Reading mutations in a minibinder for a DUF4123 protein

The target is a DUF4123 domain-containing protein from Acidihalobacter.

Target sequence: MSDPLADLERLASTHPADALLLIAPADHPLSRRLAASGIRPCADARRLLDHPPPRRYPLVLIAGSLETLSRTAGERLIAALRDIHADTLYCLVDADTWPAPDMAALGLRAVGVYPRAAGRLALYHFDLYDYKRTPDWLNARFWAHPERWDKTRW

Starting binder sequence: SLVEKLERAYEQFREDFLELRDLVRRDPSLTRAEIIDRFIGIRANLFKVFGEVELKRGGAFSEELERRIDEVWRRYVDIRRESIALLQ

The two are predicted to dock like this:
């Protein structure tokens, strides 16, 4: 069974801790997993709108945070990260609250969907240099059998 | 026509950016947060159209149209780089 936290932890391990901004509640499972790597989350996403980071990050991860913001505040946060602060951005979020067309209008693509007992999580991605494709490292995990994908096109 | 819509959205965004850049240079009272908020505001329509393009990908565009889409993206990336430089 695919696990978004394991996928994101693996992604984070390819970056130095100081190259990564994590936006998530402190008690979020992703925050707990990444703590051993010295990564401290920004637990108050709304404050980033008022006090923008003074730097850019090669990698920004958002989890469990967009659901706590108004739609307008969440859209502003994503746009600021996309336009100014992130080279690569991943958002793990409830797919019913933030569906793929809304995220596409913000420049993000759905690159994974993860079933849960109640609803679905979706992983959305923005990359400055290749906005139109799924990352190779992630694509192999979610599209495990290309031949089954072809069969479903009948 | 969708690619033409994208190109027009880019040109409107470019004009808005030039005006905003001039404002930022002449008005020292704007805070970093205010400047960022205005930068993201002028991009909203362009990204809505990029989203429409993304939802139709998967063979809907010829090689020439894909090249035009990629060129709009490249030009956006250049302005993004300039926006970041203005904040430093």
């Amino acid at each position: 069974m695919s696990d978004p936290l394991a996928d994101l932890e693996r992604l984070a391990s390819t970056h130095p801790a100081d190259a990564l901004l994590l936006i998530a509640p402190a008690d979020h499972p992703l925050s707990r997993r990444l703590a051993a790597s010295g990564i401290r989350p920004c637990a108050d996403a709304r404050r980033l709108l008022d006090h923008p980071p003074p730097r850019r990050y090669p990698l920004v991860l958002i989890a469990g945070s967009l659901e706590t913001l108004s739609r307008t505040a969440g859209e502003r946060l994503i746009a600021a990260l996309r336009d100014i602060h992130a080279d690569t951005l991943y958002c793990l979020v409830d797919a019913d609250t933030w569906p793929a067309p809304d995220m596409a209008a913000l420049g993000l693509r759905a690159v994974g969907v993860y079933p849960r007992a109640a609803g679905r999580l979706a992983l959305y991605h923005f990359d400055l240099y290749d906005y139109k494709r799924t990352p190779d490292w992630l694509n192999a995990r979610f599209w495990a059998h290309p031949e089954r994908w072809d069969k479903t096109r009948w | 026509s969708l690619v033409e819509k994208l190109e027009r959205a880019y040109e409107q965004f470019r004009e808005d950016f030039l005006e905003l850049r001039d404002l930022v240079r002449r008005d020292p009272s704007l805070t970093r947060a205010e400047i960022i908020d205005r930068f993201i505001g002028i991009r909203a329509n362009l990204f809505k159209v990029f989203g429409e393009v993304e939802l139709k990908r998967g063979g809907a565009f010829s090689e020439e149209l894909e090249r035009r889409i990629d060129e709009v993206w490249r030009r956006y990336v250049d302005i993004r780089r300039e926006s970041i430089a203005l904040l430093q």

All structures and changes in binding described here are computed predictions, not measurements.

What does N45P do in the binder's second helix? Prediction: it is strongly deleterious. N45 has no regular contact with the target, yet the mutant cannot be placed reliably. Proline lacks a backbone amide hydrogen, so it probably distorts the helix that carries much of the interface.

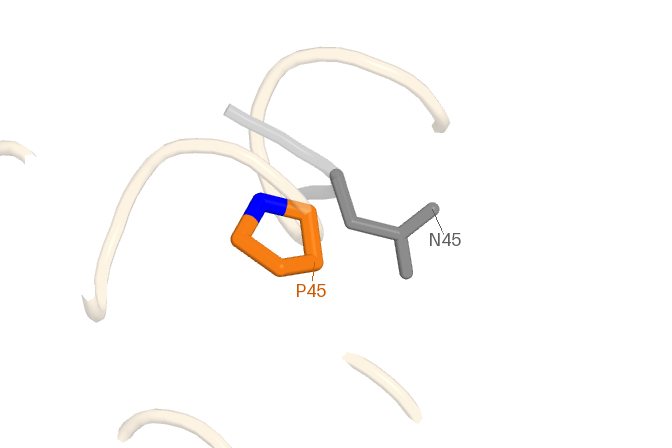
N45P, with no target residue near enough to draw; close-ups show the old side chain in gray, the new in orange and target residues in blue. The close-ups each come from a single predicted structure, whose polar contacts are dashed; the description keeps to bonds found in a majority of the models.

How does L65Q, in the third helix, fare? Prediction: the mutation is neutral. Neither leucine nor the polar glutamine keeps in touch with the target, and both suit a helix.

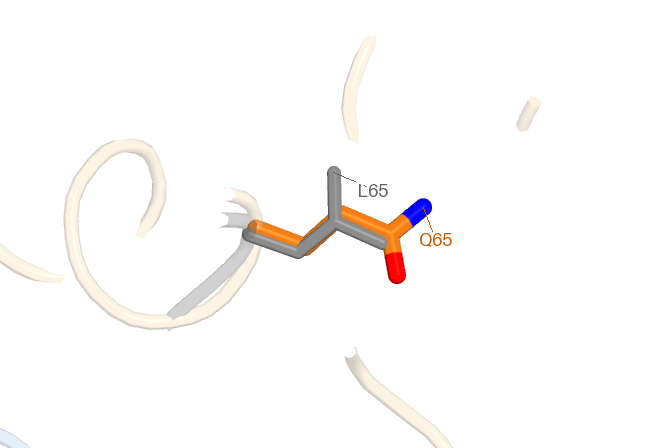
L65Q, with the old binder overlaid on the new pose and no target residue near enough to draw.

What about I40V+E54Q, both in the second helix? Prediction: the pair is beneficial and is carried forward. I40 lies against the target's R76, A79, A80 and D83, while the smaller valine touches only the two alanines. Glutamine at 54 gives up glutamate's salt bridge to the target's R109 but still rests against it. The contacts offer no clear reason for the gain, and neither mutation can be credited alone.

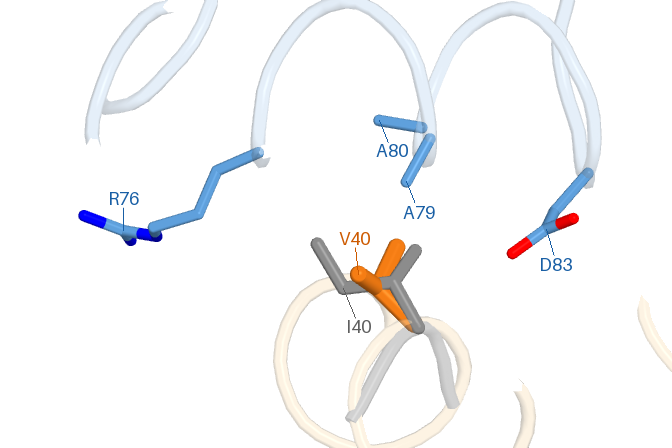
I40V beside target residues R76, A79, A80 and D83.

What happens with R32K+R81Q? Prediction: this mutant is strongly deleterious and is dropped. In the second helix, R32 hydrogen-bonds to the backbone of the target's P53 and leans on P54, and lysine does neither. In the third, Q81 makes a hydrogen bond to the target's Y129 where arginine had no lasting contact. The binder's Q54 also reaches the target's Y131. The harm could come from either mutation or their combination.

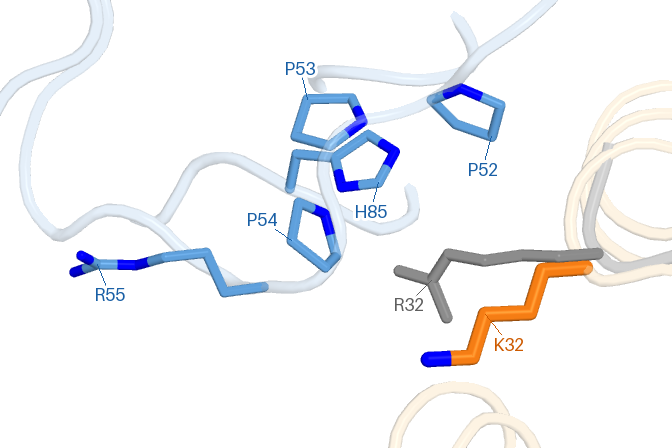
R32K beside target residues P52, P53, P54, R55 and H85.

How does V77I, in the third helix, compare with the best design so far? Prediction: it is neutral, so valine stays. V77 sits against the target's L128, which isoleucine only grazes. The extra carbon seems to bring no useful packing.

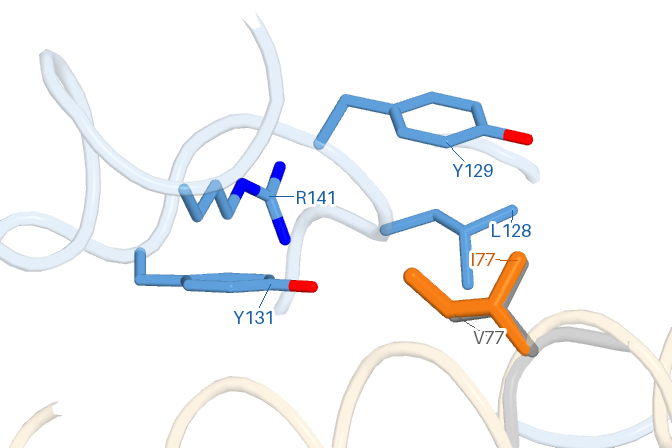
V77I near target residues L128, Y129, Y131 and R141, with the old binder overlaid on the new pose.

What follows from S83A, farther along that helix? Prediction: the effect is strongly deleterious. The binder's S83 only brushes the target's I84, yet removing its hydroxyl leaves no dependable model of the complex. So faint a contact does not explain the loss.

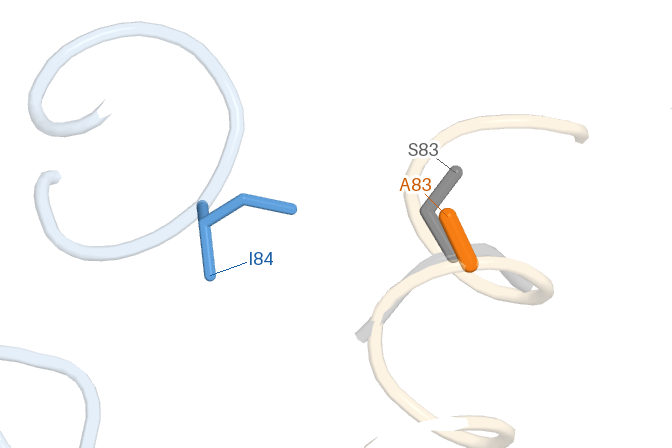
S83A beside target residue I84.

And R43K, in the second helix? Prediction: neutral, with arginine retained. Both side chains lie against the target's D83 and form a salt bridge with it, so one long, positive residue appears to stand in for the other.

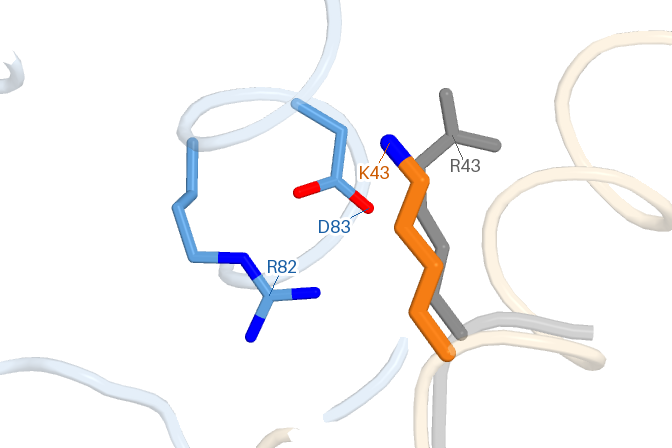
R43K beside target residues R82 and D83.

What does I84F do near the end of the binder's third helix? Prediction: it is strongly deleterious. The binder's I84 nestles against the target's R56 and I84, and phenylalanine touches the same partners. The flat, bulky ring may fit them less well, though the contacts alone do not show why.

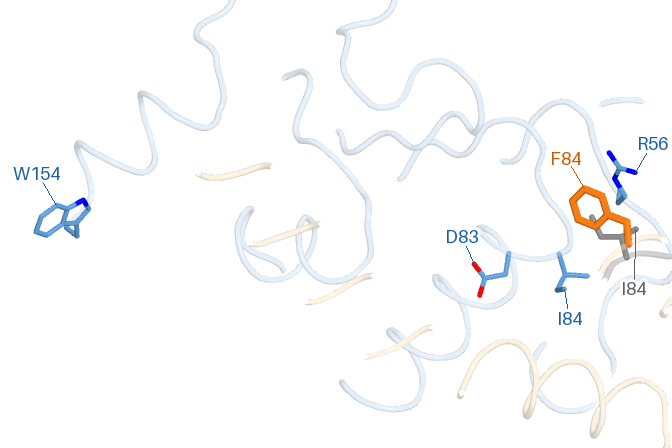
Binder I84F beside target residues R56, D83, I84 and W154.

How about I84L at the same position? Prediction: deleterious, though less so than phenylalanine. Leucine also meets the target's R56 and I84, and the binder's Q54 picks up a contact with the target's Y131. Since leucine matches isoleucine in size, the two mutants suggest that shape matters here, perhaps the branch close to the backbone. Isoleucine stays.

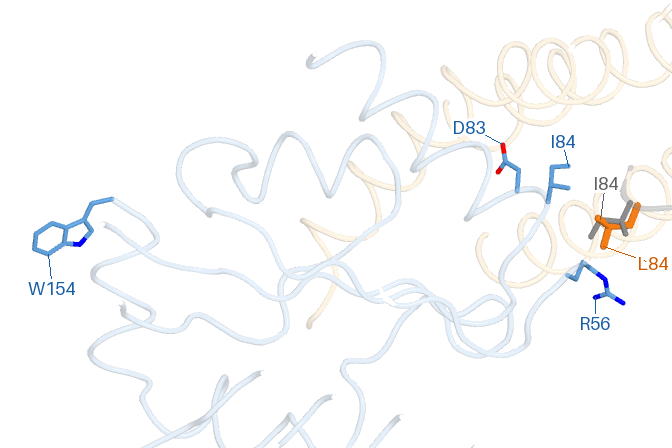
Binder I84L beside target residues R56, D83, I84 and W154.

What is the effect of R80M, in the third helix? Prediction: the mutation is deleterious. R80 hydrogen-bonds to the backbone of the target's R82, D83 and A86. Methionine keeps its packing against the target's D83 and L128 but cannot make those bonds. The binder's Y76 also loses its hydrogen bond to D83, and the I84 residues of the two chains part. Arginine's bonds apparently outweigh any repulsion from the target's nearby R56.

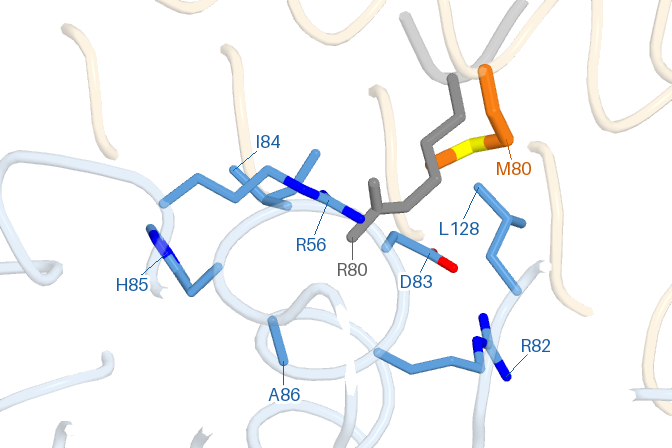
R80M among target residues R56, R82, D83, I84, H85, A86 and L128.

Where does R75G, also in the third helix, lead? Prediction: it is beneficial and joins the best design so far. Neither residue makes sustained contact with the target, and glycine usually weakens a helix. Removing a positive charge might help against an arginine-rich site, but that is conjecture, and the contacts leave the gain unexplained.

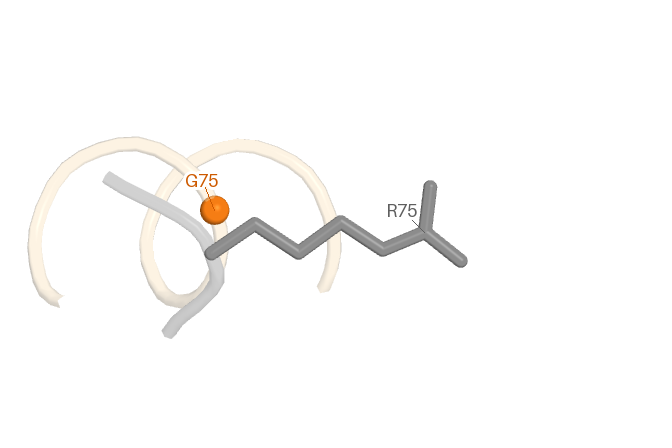
R75G, with no target residue near enough to draw.

What comes of V77M+L87Y, in the same helix? Prediction: together they are strongly deleterious. V77 rests on the target's L128 and L87 on the target's I84, whereas the mutant has no trustworthy bound arrangement. Larger side chains may crowd these hydrophobic contacts, but the blame cannot be assigned to either one.

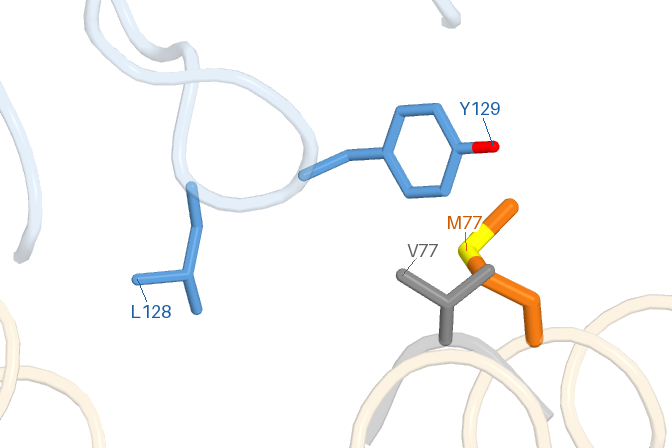
V77M beside target residues L128 and Y129.

How does V40S fare in the second helix? Prediction: the change is neutral, and valine is kept. Valine covers the target's A79 and A80. Serine still touches A79 and hydrogen-bonds to its backbone and to the target's D83, while the binder's I36 now meets A80. Polar bonds plausibly make up for lost hydrophobic contact.

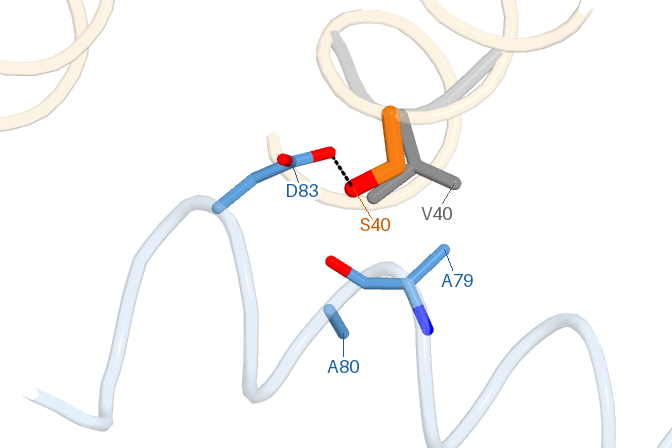
V40S beside target residues A79, A80 and D83.

What about R43S, a turn farther on? Prediction: this mutant is beneficial and becomes the best design so far. The salt bridge to the target's D83 gives way to hydrogen bonds from serine to both R82 and D83. The binder's I36 gains contact with the target's A80, F39 with D83, and F47 with L106. A short side chain may let the helix settle closer than arginine or lysine allows.

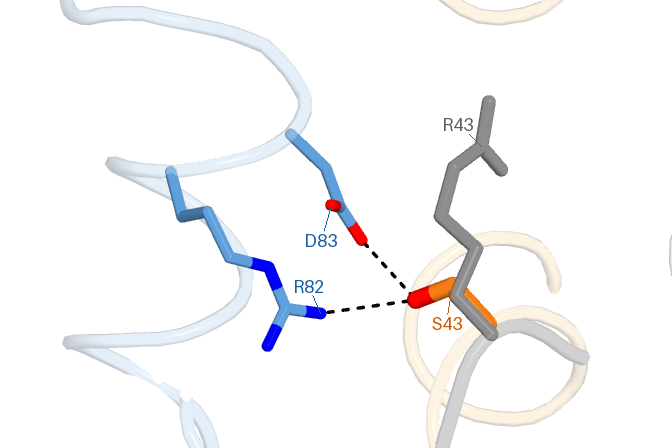
R43S beside target residues R82 and D83.

What does R32H do at the target's proline-rich loop? Prediction: it is neutral, so arginine remains. Histidine gives up the hydrogen bond to the target's P53 backbone and the contact with P54, and merely skims P52. Those contacts therefore seem dispensable, and their loss alone is unlikely to explain the result for R32K+R81Q.

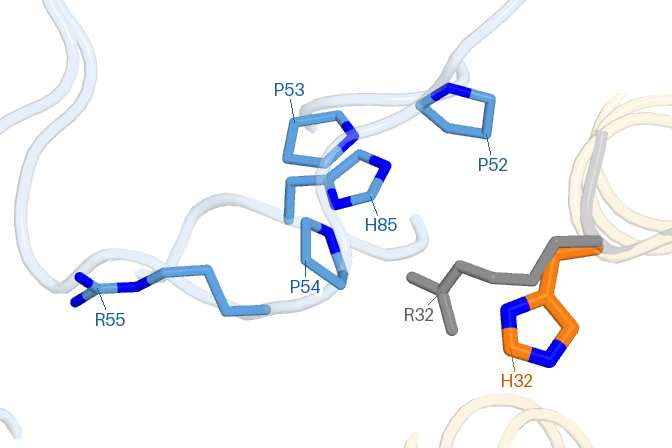
R32H beside target residues P52, P53, P54, R55 and H85.

How does Y76R, in the third helix, turn out? Prediction: it is deleterious and is not kept. Tyrosine hydrogen-bonds to the target's D83. Arginine forms a salt bridge there and bonds to the backbone of the target's R82, but also brings its charge near that positive residue. Elsewhere, the binder's F39 gains contact with the target's I84, and Q54 and R80 bond to the backbones of the target's Y131 and I84, respectively. However, F47 leaves the target's G107, and Q54 loses A104 and the L108 backbone. Repulsion and this rearrangement may outweigh the new bonds.

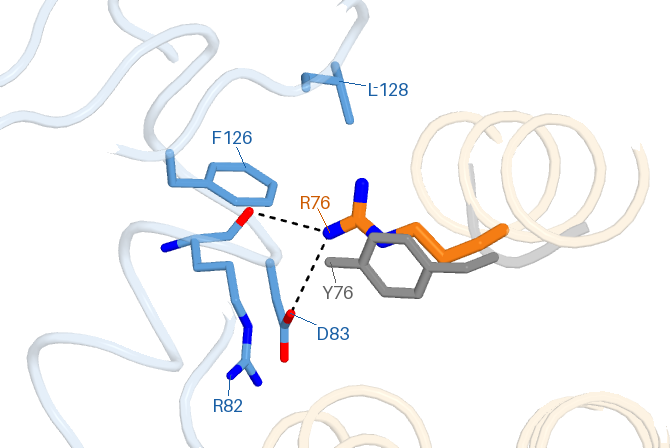
Binder Y76R beside target residues R82, D83, F126 and L128.

The best design overall carries I40V+R43S+E54Q+R75G and is predicted to bind much better than the starting binder.

Final binder sequence: SLVEKLERAYEQFREDFLELRDLVRRDPSLTRAEIIDRFVGISANLFKVFGEVQLKRGGAFSEELERRIDEVWRGYVDIRRESIALLQ

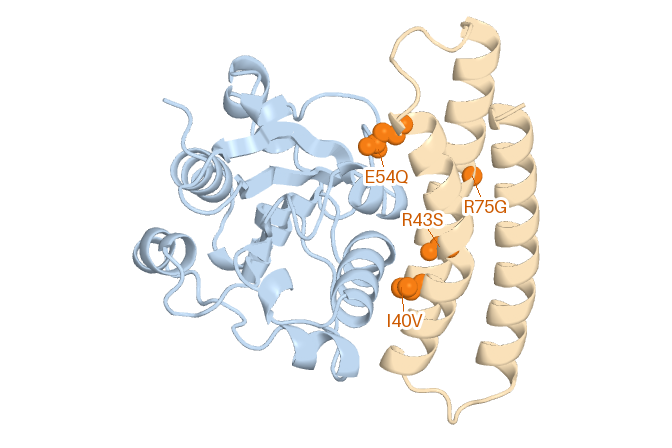
The final complex, with the target in pale blue, the binder in pale orange and side chains that differ from the start as orange spheres.

The predictions favor a binder whose second and third helices meet around the target's D83. On the second helix, they favor a small residue, valine or serine, at 40 and serine over a long positive side chain at 43. On the third, they favor tyrosine at 76 to bond with D83, arginine at 80 to grip the adjoining backbone, serine at 83 and isoleucine at 84. Glycine at 75 is preferred to arginine for unclear reasons, and glutamine at 54 is supported only together with valine at 40.

Hydrophobic contacts surround this center in the model: the binder's I36 lies against the target's P52, A80 and I84, F47 against R82, L106 and G107, and V77 and L87 against L128 and I84, respectively. The binder's W73 covers the target's F126, L128 and Y131. At the edges, the binder's D37 pairs with the target's R76, and E66 and D70 with K132. Of these binder positions, only 77 is tested alone, and it also accepts isoleucine.

The predictions argue against proline within the second helix, leucine or phenylalanine at binder position 84, removing the hydrogen-bonding groups at 80 or 83, and enlarging 77 and 87 together. They also caution against choosing arginine at 43 or 76 just to gain a salt bridge with the target's D83, where neutral hydrogen-bonding side chains are predicted to do better.